Nanobody variants against a putative quinol monooxygenase from Nocardia

The target is a putative quinol monooxygenase from Nocardia, and the sequence used here may be one domain of it. The binder is a nanobody (VHH) of 121 residues. All structures and all effects on binding described on this page are computed, taken from how a structure prediction model scores the interface, and none are measured. Residues are numbered sequentially along each chain, so the binder numbers do not follow an antibody numbering scheme.

Target sequence: MSGIHHGPGSIHCLQAPHPVFGSRRDGIGEDRTFDEGVSVPYAVIARYRVAPEDTAVVRAALEKMRTHTLREPGNLLYILHTDPADPAIFTIYEQYADESGFEAHKNTPHFAEHILGTIFPRLTERVVSFGSVLD

The site combines a helical stretch of the target (E103 to R122, with K106, N107, A112, L116, F120 and P121 as main contacts) with the neighboring strand (T124 to F130). It is mixed in character: K106, R122 and R126 are positively charged, E103 and E125 are negative, and L116, F120 and V127 offer greasy surface.

Starting binder sequence: QVQLVESGGGSVQAGGSLRLSCAASGVTSSIDLMGWFRQAPGKQREFVAAIRVGSGNTYYADSVKGRFTITRDNAKNTMYLQMDSLKPEDTAVYYCNAATDSPYPTNNNYWGQGTQVTVSS

Co-folded model of the target and the binder:
């Protein structure tokens, strides 16, 4: 527990509530983008639409997904959103160390349980986009 | 676009077997996962089984483990569900599903029209 910095309000870290102390991202990120053989963070933007009556069960499943996904070695962040005008529309912004991290994520037991078992049966729409993170 | 056509549904006595097929056509190279879902009258659609195209990994609902087997013929872009030891509670419309990794602007989740499976006691 890092008691040095008091309160979460003074830390604007992403969804890594247990930041790795001694992590070095500053000053070294440029070599990853210039060396074309070195992978950059791989982003996934997923948008799910469900029926209004399924909103609560899908939200609960996504919260469980977040808990487990944040523990995956290849996951860097997993942020849940609802549409401000329509709570039946969810957006998940994800980052992985590389594309293989996302492939591993899709093969986890929690993906099968929550995405396939709970969410997919209730989806009316699913859209997924991908990105290479720019510095 | 991906189009999915199911076949193989029908009526069978409890303890019997059926084999469902789902043929995929269109932009099939974008398919990442194929699966089976089912819906009994008045019930929520539920997950049955899925197969990851790249790795071949399979996933099963607890209610069907040990009785159902999902396979895929990559060359034919066809997925199969072998259903053994069928029970009356397996009675449902079975839907084929394909999830794609193809980006904008398409919906990344495709469904077949469904095929009826009826298991009599």
């Amino acid at each position: 527990m890092s008691g040095i910095h008091h309160g979460p309000g003074s830390i604007h870290c992403l969804q890594a509530p247990h930041p790795v102390f001694g992590s070095r991202r500053d000053g070294i990120g440029e070599d990853r983008t210039f060396d074309e053989g070195v992978s950059v963070p791989y982003a996934v933007i997923a948008r799910y639409r469900v029926a209004p009556e399924d909103t609560a069960v899908v939200r609960a499943a996504l919260e469980k997904m977040r808990t487990h996904t944040l523990r995956e070695p290849g996951n860097l962040l997993y942020i849940l959103h609802t549409d401000p005008a329509d709570p039946a529309i969810f957006t998940i912004y994800e980052q992985y160390a590389d594309e293989s991290g996302f492939e591993a994520h899709k093969n986890t037991p929690h993906f099968a349980e929550h995405i396939l078992g709970t969410i997919f049966p209730r989806l009316t729409e699913r859209v997924v986009s991908f990105g290479s993170v720019l510095d | 676009q991906v189009q999915l056509v199911e076949s193989g549904g029908g009526s069978v006595q409890a303890g019997g077997s059926l084999r469902l097929s789902c043929a995929a056509s269109g932009v099939t190279s974008s398919i990442d996962l194929m699966g089976w879902f089912r819906q009994a009258p008045g019930k929520q659609r539920e997950f049955v089984a899925a197969i990851r195209v790249g790795s071949g990994n399979t996933y099963y609902a607890d209610s069907v483990k040990g009785r159902f087997t999902i396979t895929r013929d990559n060359a034919k872009n066809t997925m199969y569900l072998q259903m053994d030891s069928l029970k009356p509670e397996d009675t449902a419309v079975y839907y084929c599903n394909a999830a794609t990794d193809s980006p904008y602007p398409t919906n990344n989740n495709y469904w077949g029209q469904g095929t009826q499976v009826t298991v009599s006691s």

In the starting model, the binder's CDR1 and CDR2 cover the target's helix. D32 forms a salt bridge with the target's K106, L33 packs on L116, R52 hydrogen-bonds to the backbone of K106 and to N107, and Y59 reaches N107, A112 and L116. Framework residues F37, Q44, R45 and F47 lie along L116 to R122. CDR3 takes the strand: D101 also pairs with K106, A99 packs on F120, and N108 bonds with R126 backbone to backbone while its side chain hydrogen-bonds to the backbone of V128. This design is the first baseline.

Consider Y59N, in CDR2. Relative to the baseline, the predicted affinity of this binder for the target is raised. The tyrosine hydrogen-bonds to the target's N107 and packs on A112 and L116; the asparagine keeps only the packing on A112. Nearby, the binder's N57 gains a hydrogen bond to the target's N107, while R52 loses its own. A plausible reading is that the smaller side chain lets the neighboring loop settle differently against the helix. The variant becomes the new baseline.

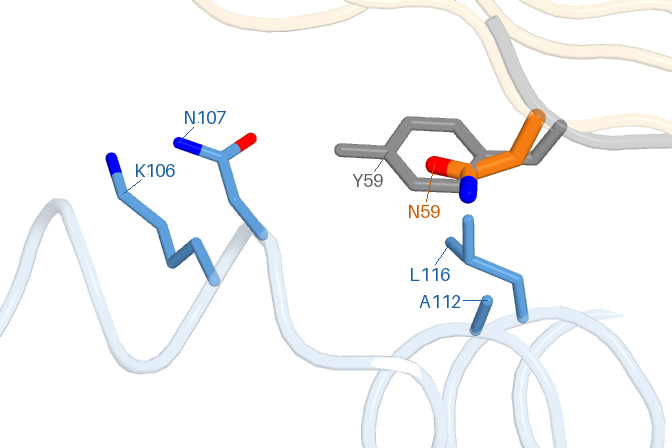
Close-up of Y59N, with the old side chain in gray, the new one in orange, and the target's K106, N107, A112 and L116 in blue. Only one of the repeated predictions is pictured each time, with dashes for its possible hydrogen bonds; a bond that most other predictions lack is treated as absent in the text.

The next mutation is N108M, in CDR3. What this variant does to predicted binding, relative to the baseline, is reduce it. The backbone of residue 108 still bonds with the target's R126, and methionine packs on V127 and V128. What disappears is the hydrogen bond from the asparagine side chain to the backbone of V128. Methionine is nonpolar and cannot replace that bond, which probably accounts for the loss. The baseline keeps N108.

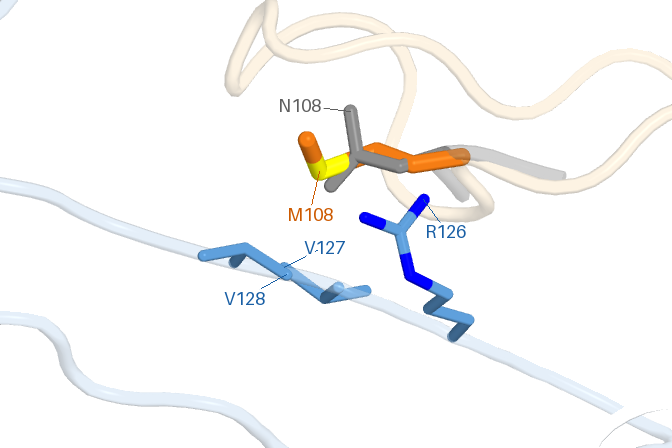
Close-up of N108M, with the target's R126, V127 and V128.

Three mutations come together in R52L/N59I/N109E, two in CDR2 and one in CDR3. Introduced into this binder, they are predicted to be a large setback for binding. R52 hydrogen-bonds to the backbone of the target's K106, and L52 can only pack on K106 and N107. I59 adds packing on L116, and E109 still packs on R126. Elsewhere, D101 loses its salt bridge with K106, and the framework's Q44 and R45 lose their packing on R122 and P121. The lost polar contacts around K106 probably contribute, but the variant does not show which mutation does the damage. The baseline is unchanged.

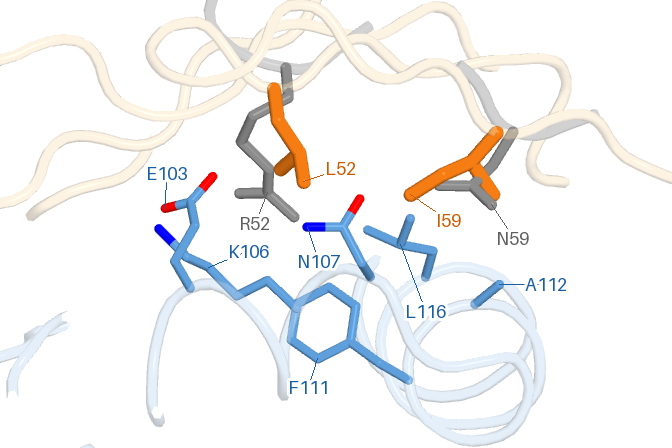
Close-up of R52L and N59I, with the target's E103, K106, N107, F111, A112 and L116.

Consider D32G/D101H/S102E, one mutation in CDR1 and two in CDR3. Relative to the baseline, the affinity is predicted to be much lower. In the baseline, D32 and D101 both form salt bridges with the target's K106, D101 also packs on F130, and S102 only grazes V128. The model no longer places the variant reliably on the target, so its new contacts cannot be read. Removing both negative charges that face K106 is a likely cause, though S102E could also play a part. The baseline stays as it is.

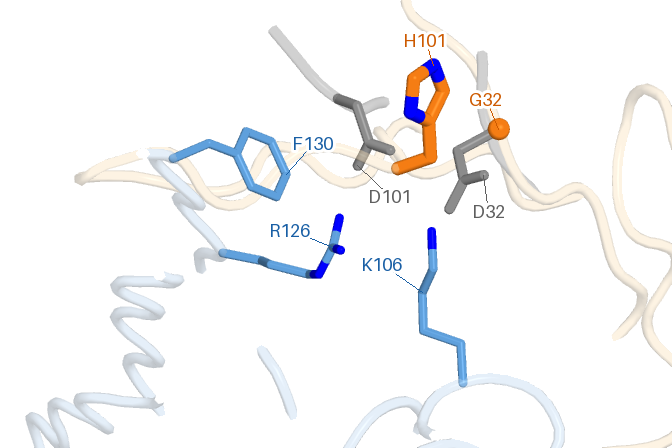
Close-up of D101H and D32G, laid onto the earlier design's pose, with the target's K106, R126 and F130.

A99Y changes a small residue at the base of CDR3. What this variant does to binding, relative to the baseline, is reduce it, and by a large margin in the prediction. A99 packs on the target's F120, whereas Y99 packs on R126 instead. Q44 and R45 lose their packing on R122 and P121, and the side chain of the binder's N107 loses its hydrogen bond to the backbone of R126. The simplest inference is that tyrosine is too bulky for this spot and disturbs the contacts around it. A99 is retained.

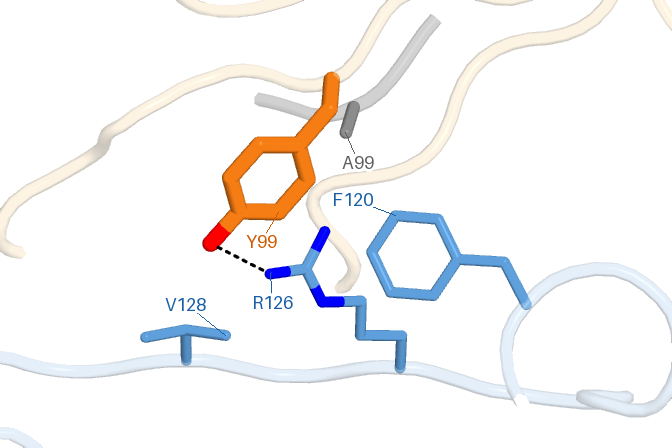
Close-up of A99Y, with the target's F120, R126 and V128.

T106K sits further along CDR3. Introduced into this binder, it is predicted to be a neutral change for binding. T106 makes only slight contact with the target's R126 and V127, and K106 of the binder makes equally slight contact with E125 and V127. N108 picks up some packing on R126. With so little contact before or after, a small effect is unsurprising. The mutation is not carried forward.

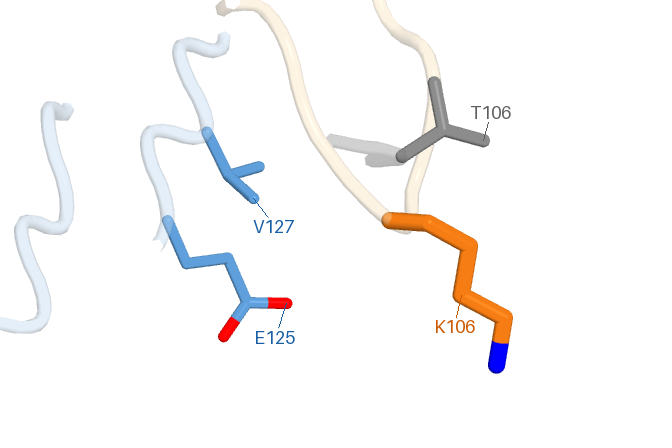
Close-up of T106K, with the target's E125 and V127.

Consider A99I, which returns to the position facing the target's F120. Relative to the baseline, the affinity is predicted to be much lower. Isoleucine is greasy, as F120 is, yet the model finds no reliable placement for the variant. Matching polarity is evidently not enough here, and the extra size of the side chain is the likelier problem. The baseline keeps its alanine.

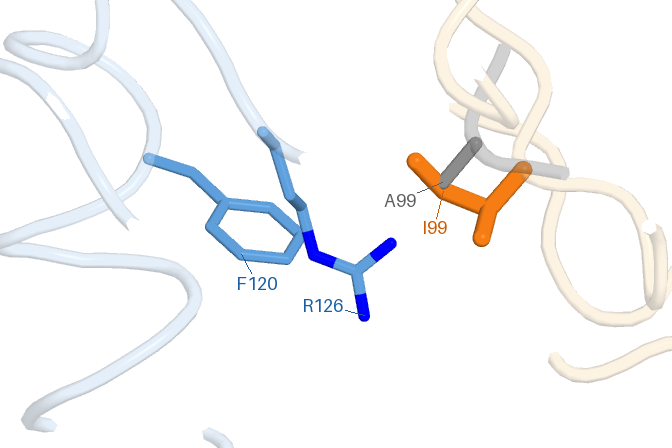
Close-up of A99I, with the target's F120 and R126.

A99P tests a third side chain at the same place. What this variant does to predicted binding, relative to the baseline, is reduce it greatly. The packing of A99 on the target's F120 can no longer be confirmed, because the binder's position becomes uncertain. Proline is also larger than alanine, so a shortage of room would again fit. The baseline is unchanged.

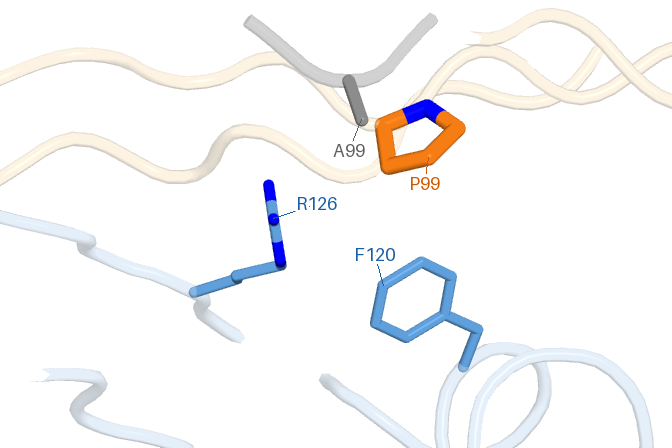
Close-up of A99P, with the target's F120 and R126.

N108E puts a negative charge where CDR3 meets the target's strand. Introduced into this binder, it is a large setback for binding in the prediction. N108 bonds with R126 through its backbone and with the backbone of V128 through its side chain. With glutamate, the model has no dependable pose, so the fate of these bonds is unclear. Glutamate is longer and charged, and it probably fits the asparagine's role poorly. N108 stays in the baseline.

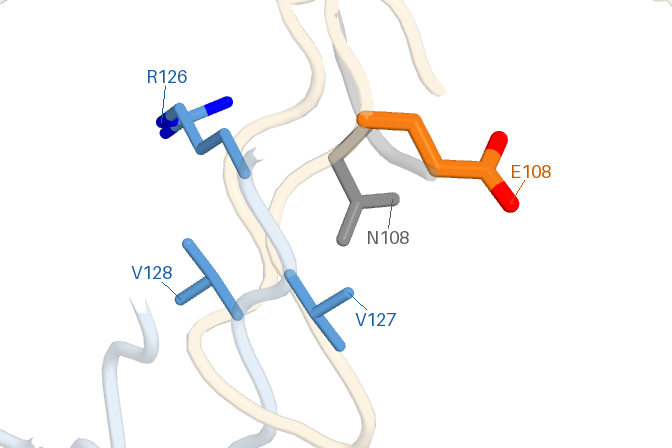
Close-up of N108E, laid onto the earlier design's pose, with the target's R126, V127 and V128.

Consider D101P, in CDR3. Relative to the baseline, the affinity is predicted to be much lower. D101 forms a salt bridge with the target's K106 and packs on F130. Proline has no charge to offer K106, which is a likely reason for the loss, and the variant's own placement is too uncertain to read contacts from. The aspartate is kept.

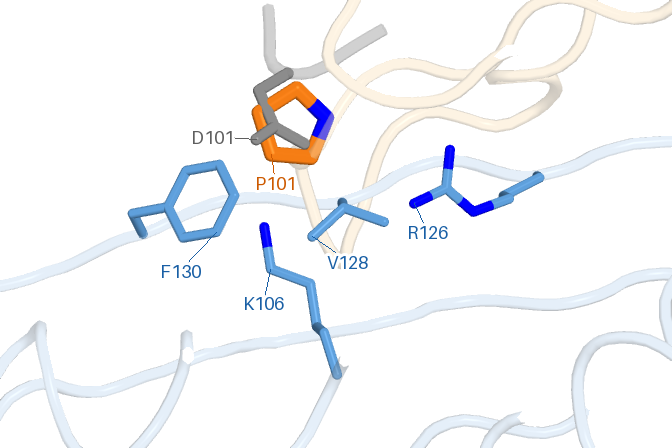
Close-up of D101P, laid onto the earlier design's pose, with the target's K106, R126, V128 and F130.

A50G trims a small CDR2 side chain. What this variant does to binding, relative to the baseline, is reduce it, according to the prediction. A50 only brushes the target's L116, and G50 has no lasting contact with the target. The lost methyl group removes a little greasy contact, which may explain part of the drop. The baseline keeps A50.

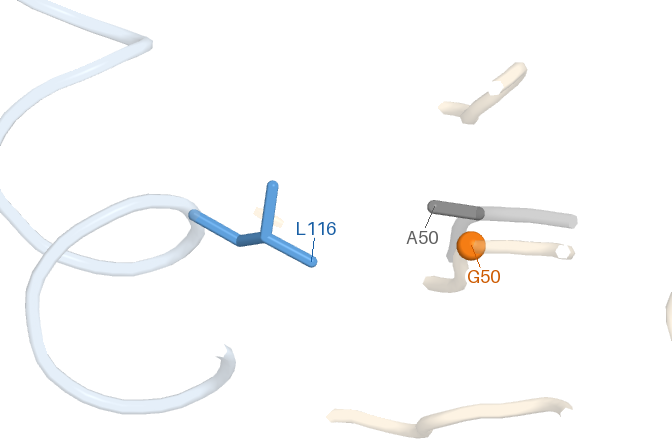
Close-up of A50G, with the target's L116.

T106S is a milder change at a CDR3 position already seen. Introduced into this binder, it is predicted to be an improvement for binding. Serine makes the same slight contact with the target's R126 and V127 as threonine does, so the contacts do not explain the gain. The variant becomes the new baseline.

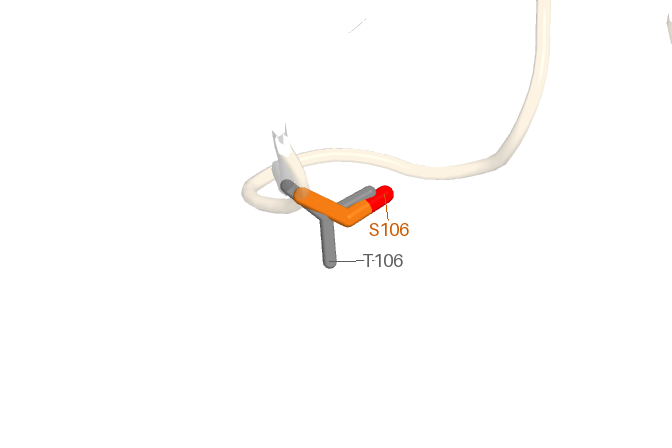
Close-up of T106S, where no target residue is close enough to be drawn.

Consider N59Y/Y104K/N108E, one mutation in CDR2 and two in CDR3. Relative to the baseline, the affinity is predicted to be much lower. N59 packs on the target's A112, Y104 packs on V127 and S129, and N108 holds R126 and V128. None of the replacements can be placed with confidence. The loss of N108 is a likely contributor, since glutamate fares badly there alone, but the shares of the other two cannot be separated. The baseline is unchanged.

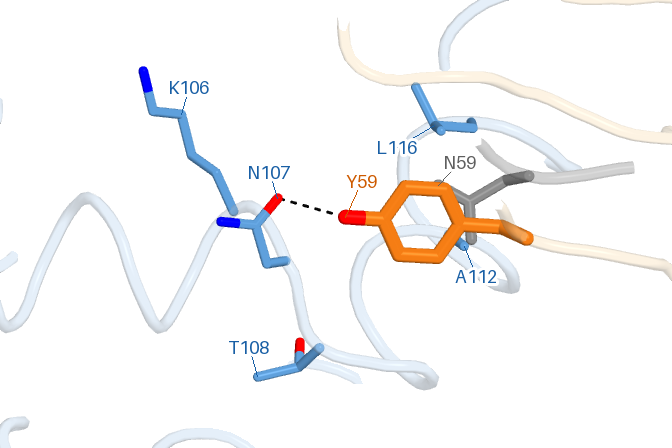
Close-up of N59Y, with the target's K106, N107, T108, A112 and L116.

N108E is then tried alone on the current baseline, which carries S106. What this variant does to predicted binding, relative to that baseline, is reduce it by a large margin. This time the contacts can be read. E108 keeps its backbone bonds with the target's R126 and packs on R126 and V127, but the side-chain hydrogen bond to the backbone of V128 is gone. The binder also shifts, costing Q44 its packing on R122 and the binder's N107 its bond to the backbone of R126. A charged, longer side chain seems unable to stand in for the asparagine. N108 stays.

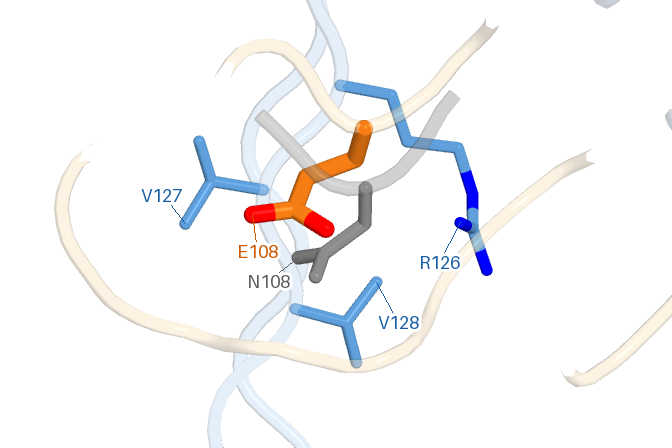
Close-up of N108E on the S106 baseline, with the target's R126, V127 and V128.

S30A/P105S/N109L combines a CDR1 mutation with two in CDR3. Introduced into this binder, the set is predicted to be an improvement for binding. Residue 30 has no steady contact with the target before or after, and residue 105 touches V127 only lightly in both cases. The visible change is at 109, where asparagine packs on R126 and leucine packs on F120, L123 and R126. The added greasy contact probably helps, although the three mutations are not tested apart. The variant becomes the new baseline.

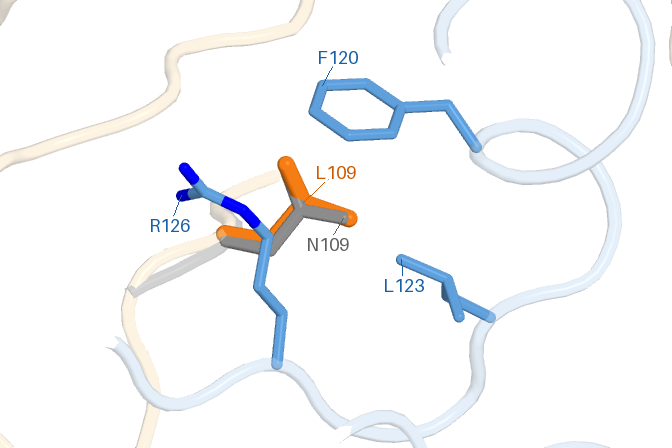
Close-up of N109L, with the target's F120, L123 and R126.

This last variant is the best design overall, and its predicted binding is far better than that of the starting binder. It carries S30A, Y59N, P105S, T106S and N109L, and the model is confident in its interface.

Final binder sequence: QVQLVESGGGSVQAGGSLRLSCAASGVTSAIDLMGWFRQAPGKQREFVAAIRVGSGNTNYADSVKGRFTITRDNAKNTMYLQMDSLKPEDTAVYYCNAATDSPYSSNNLYWGQGTQVTVSS

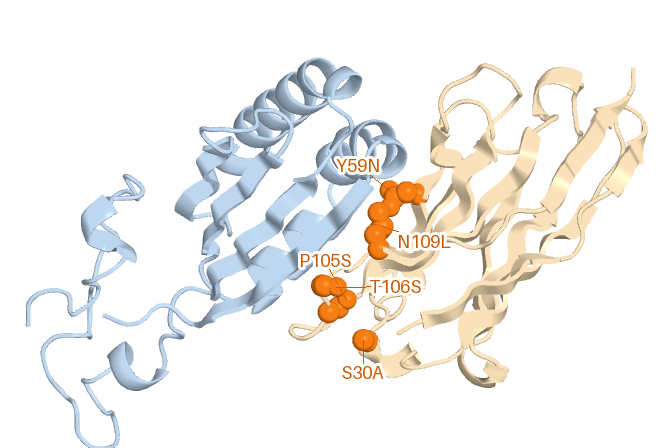
The whole final complex, with the target in pale blue, the binder in pale orange, and the side chains that differ from the start as orange spheres.

The predictions favor a binder that answers the target's K106 with negative charge. D101 carries much of this, as its replacement by proline alone is very costly; D32 makes a similar salt bridge, but it is only tested together with other mutations. R52, which bonds to the backbone of K106, also looks worth keeping, with the same reservation. Along the target's strand, position 108 wants asparagine: both methionine and glutamate lose predicted affinity, and where their contacts can be read, the side-chain bond to the backbone of V128 is missing. Position 99, against F120, wants a side chain as small as alanine, since tyrosine, isoleucine and proline all do badly. A50 is better left alone than cut to glycine. At 59, asparagine is favored over tyrosine, while isoleucine is unresolved because it was tried only in company. Position 106 tolerates change, with serine preferred for reasons the contacts do not show. At 109, a greasy leucine reaching F120 and L123 looks promising, though its share of the gain is unproven. The main things to avoid are bulk at 99, the loss of charge at 101, and any side chain at 108 that gives up the bond to V128.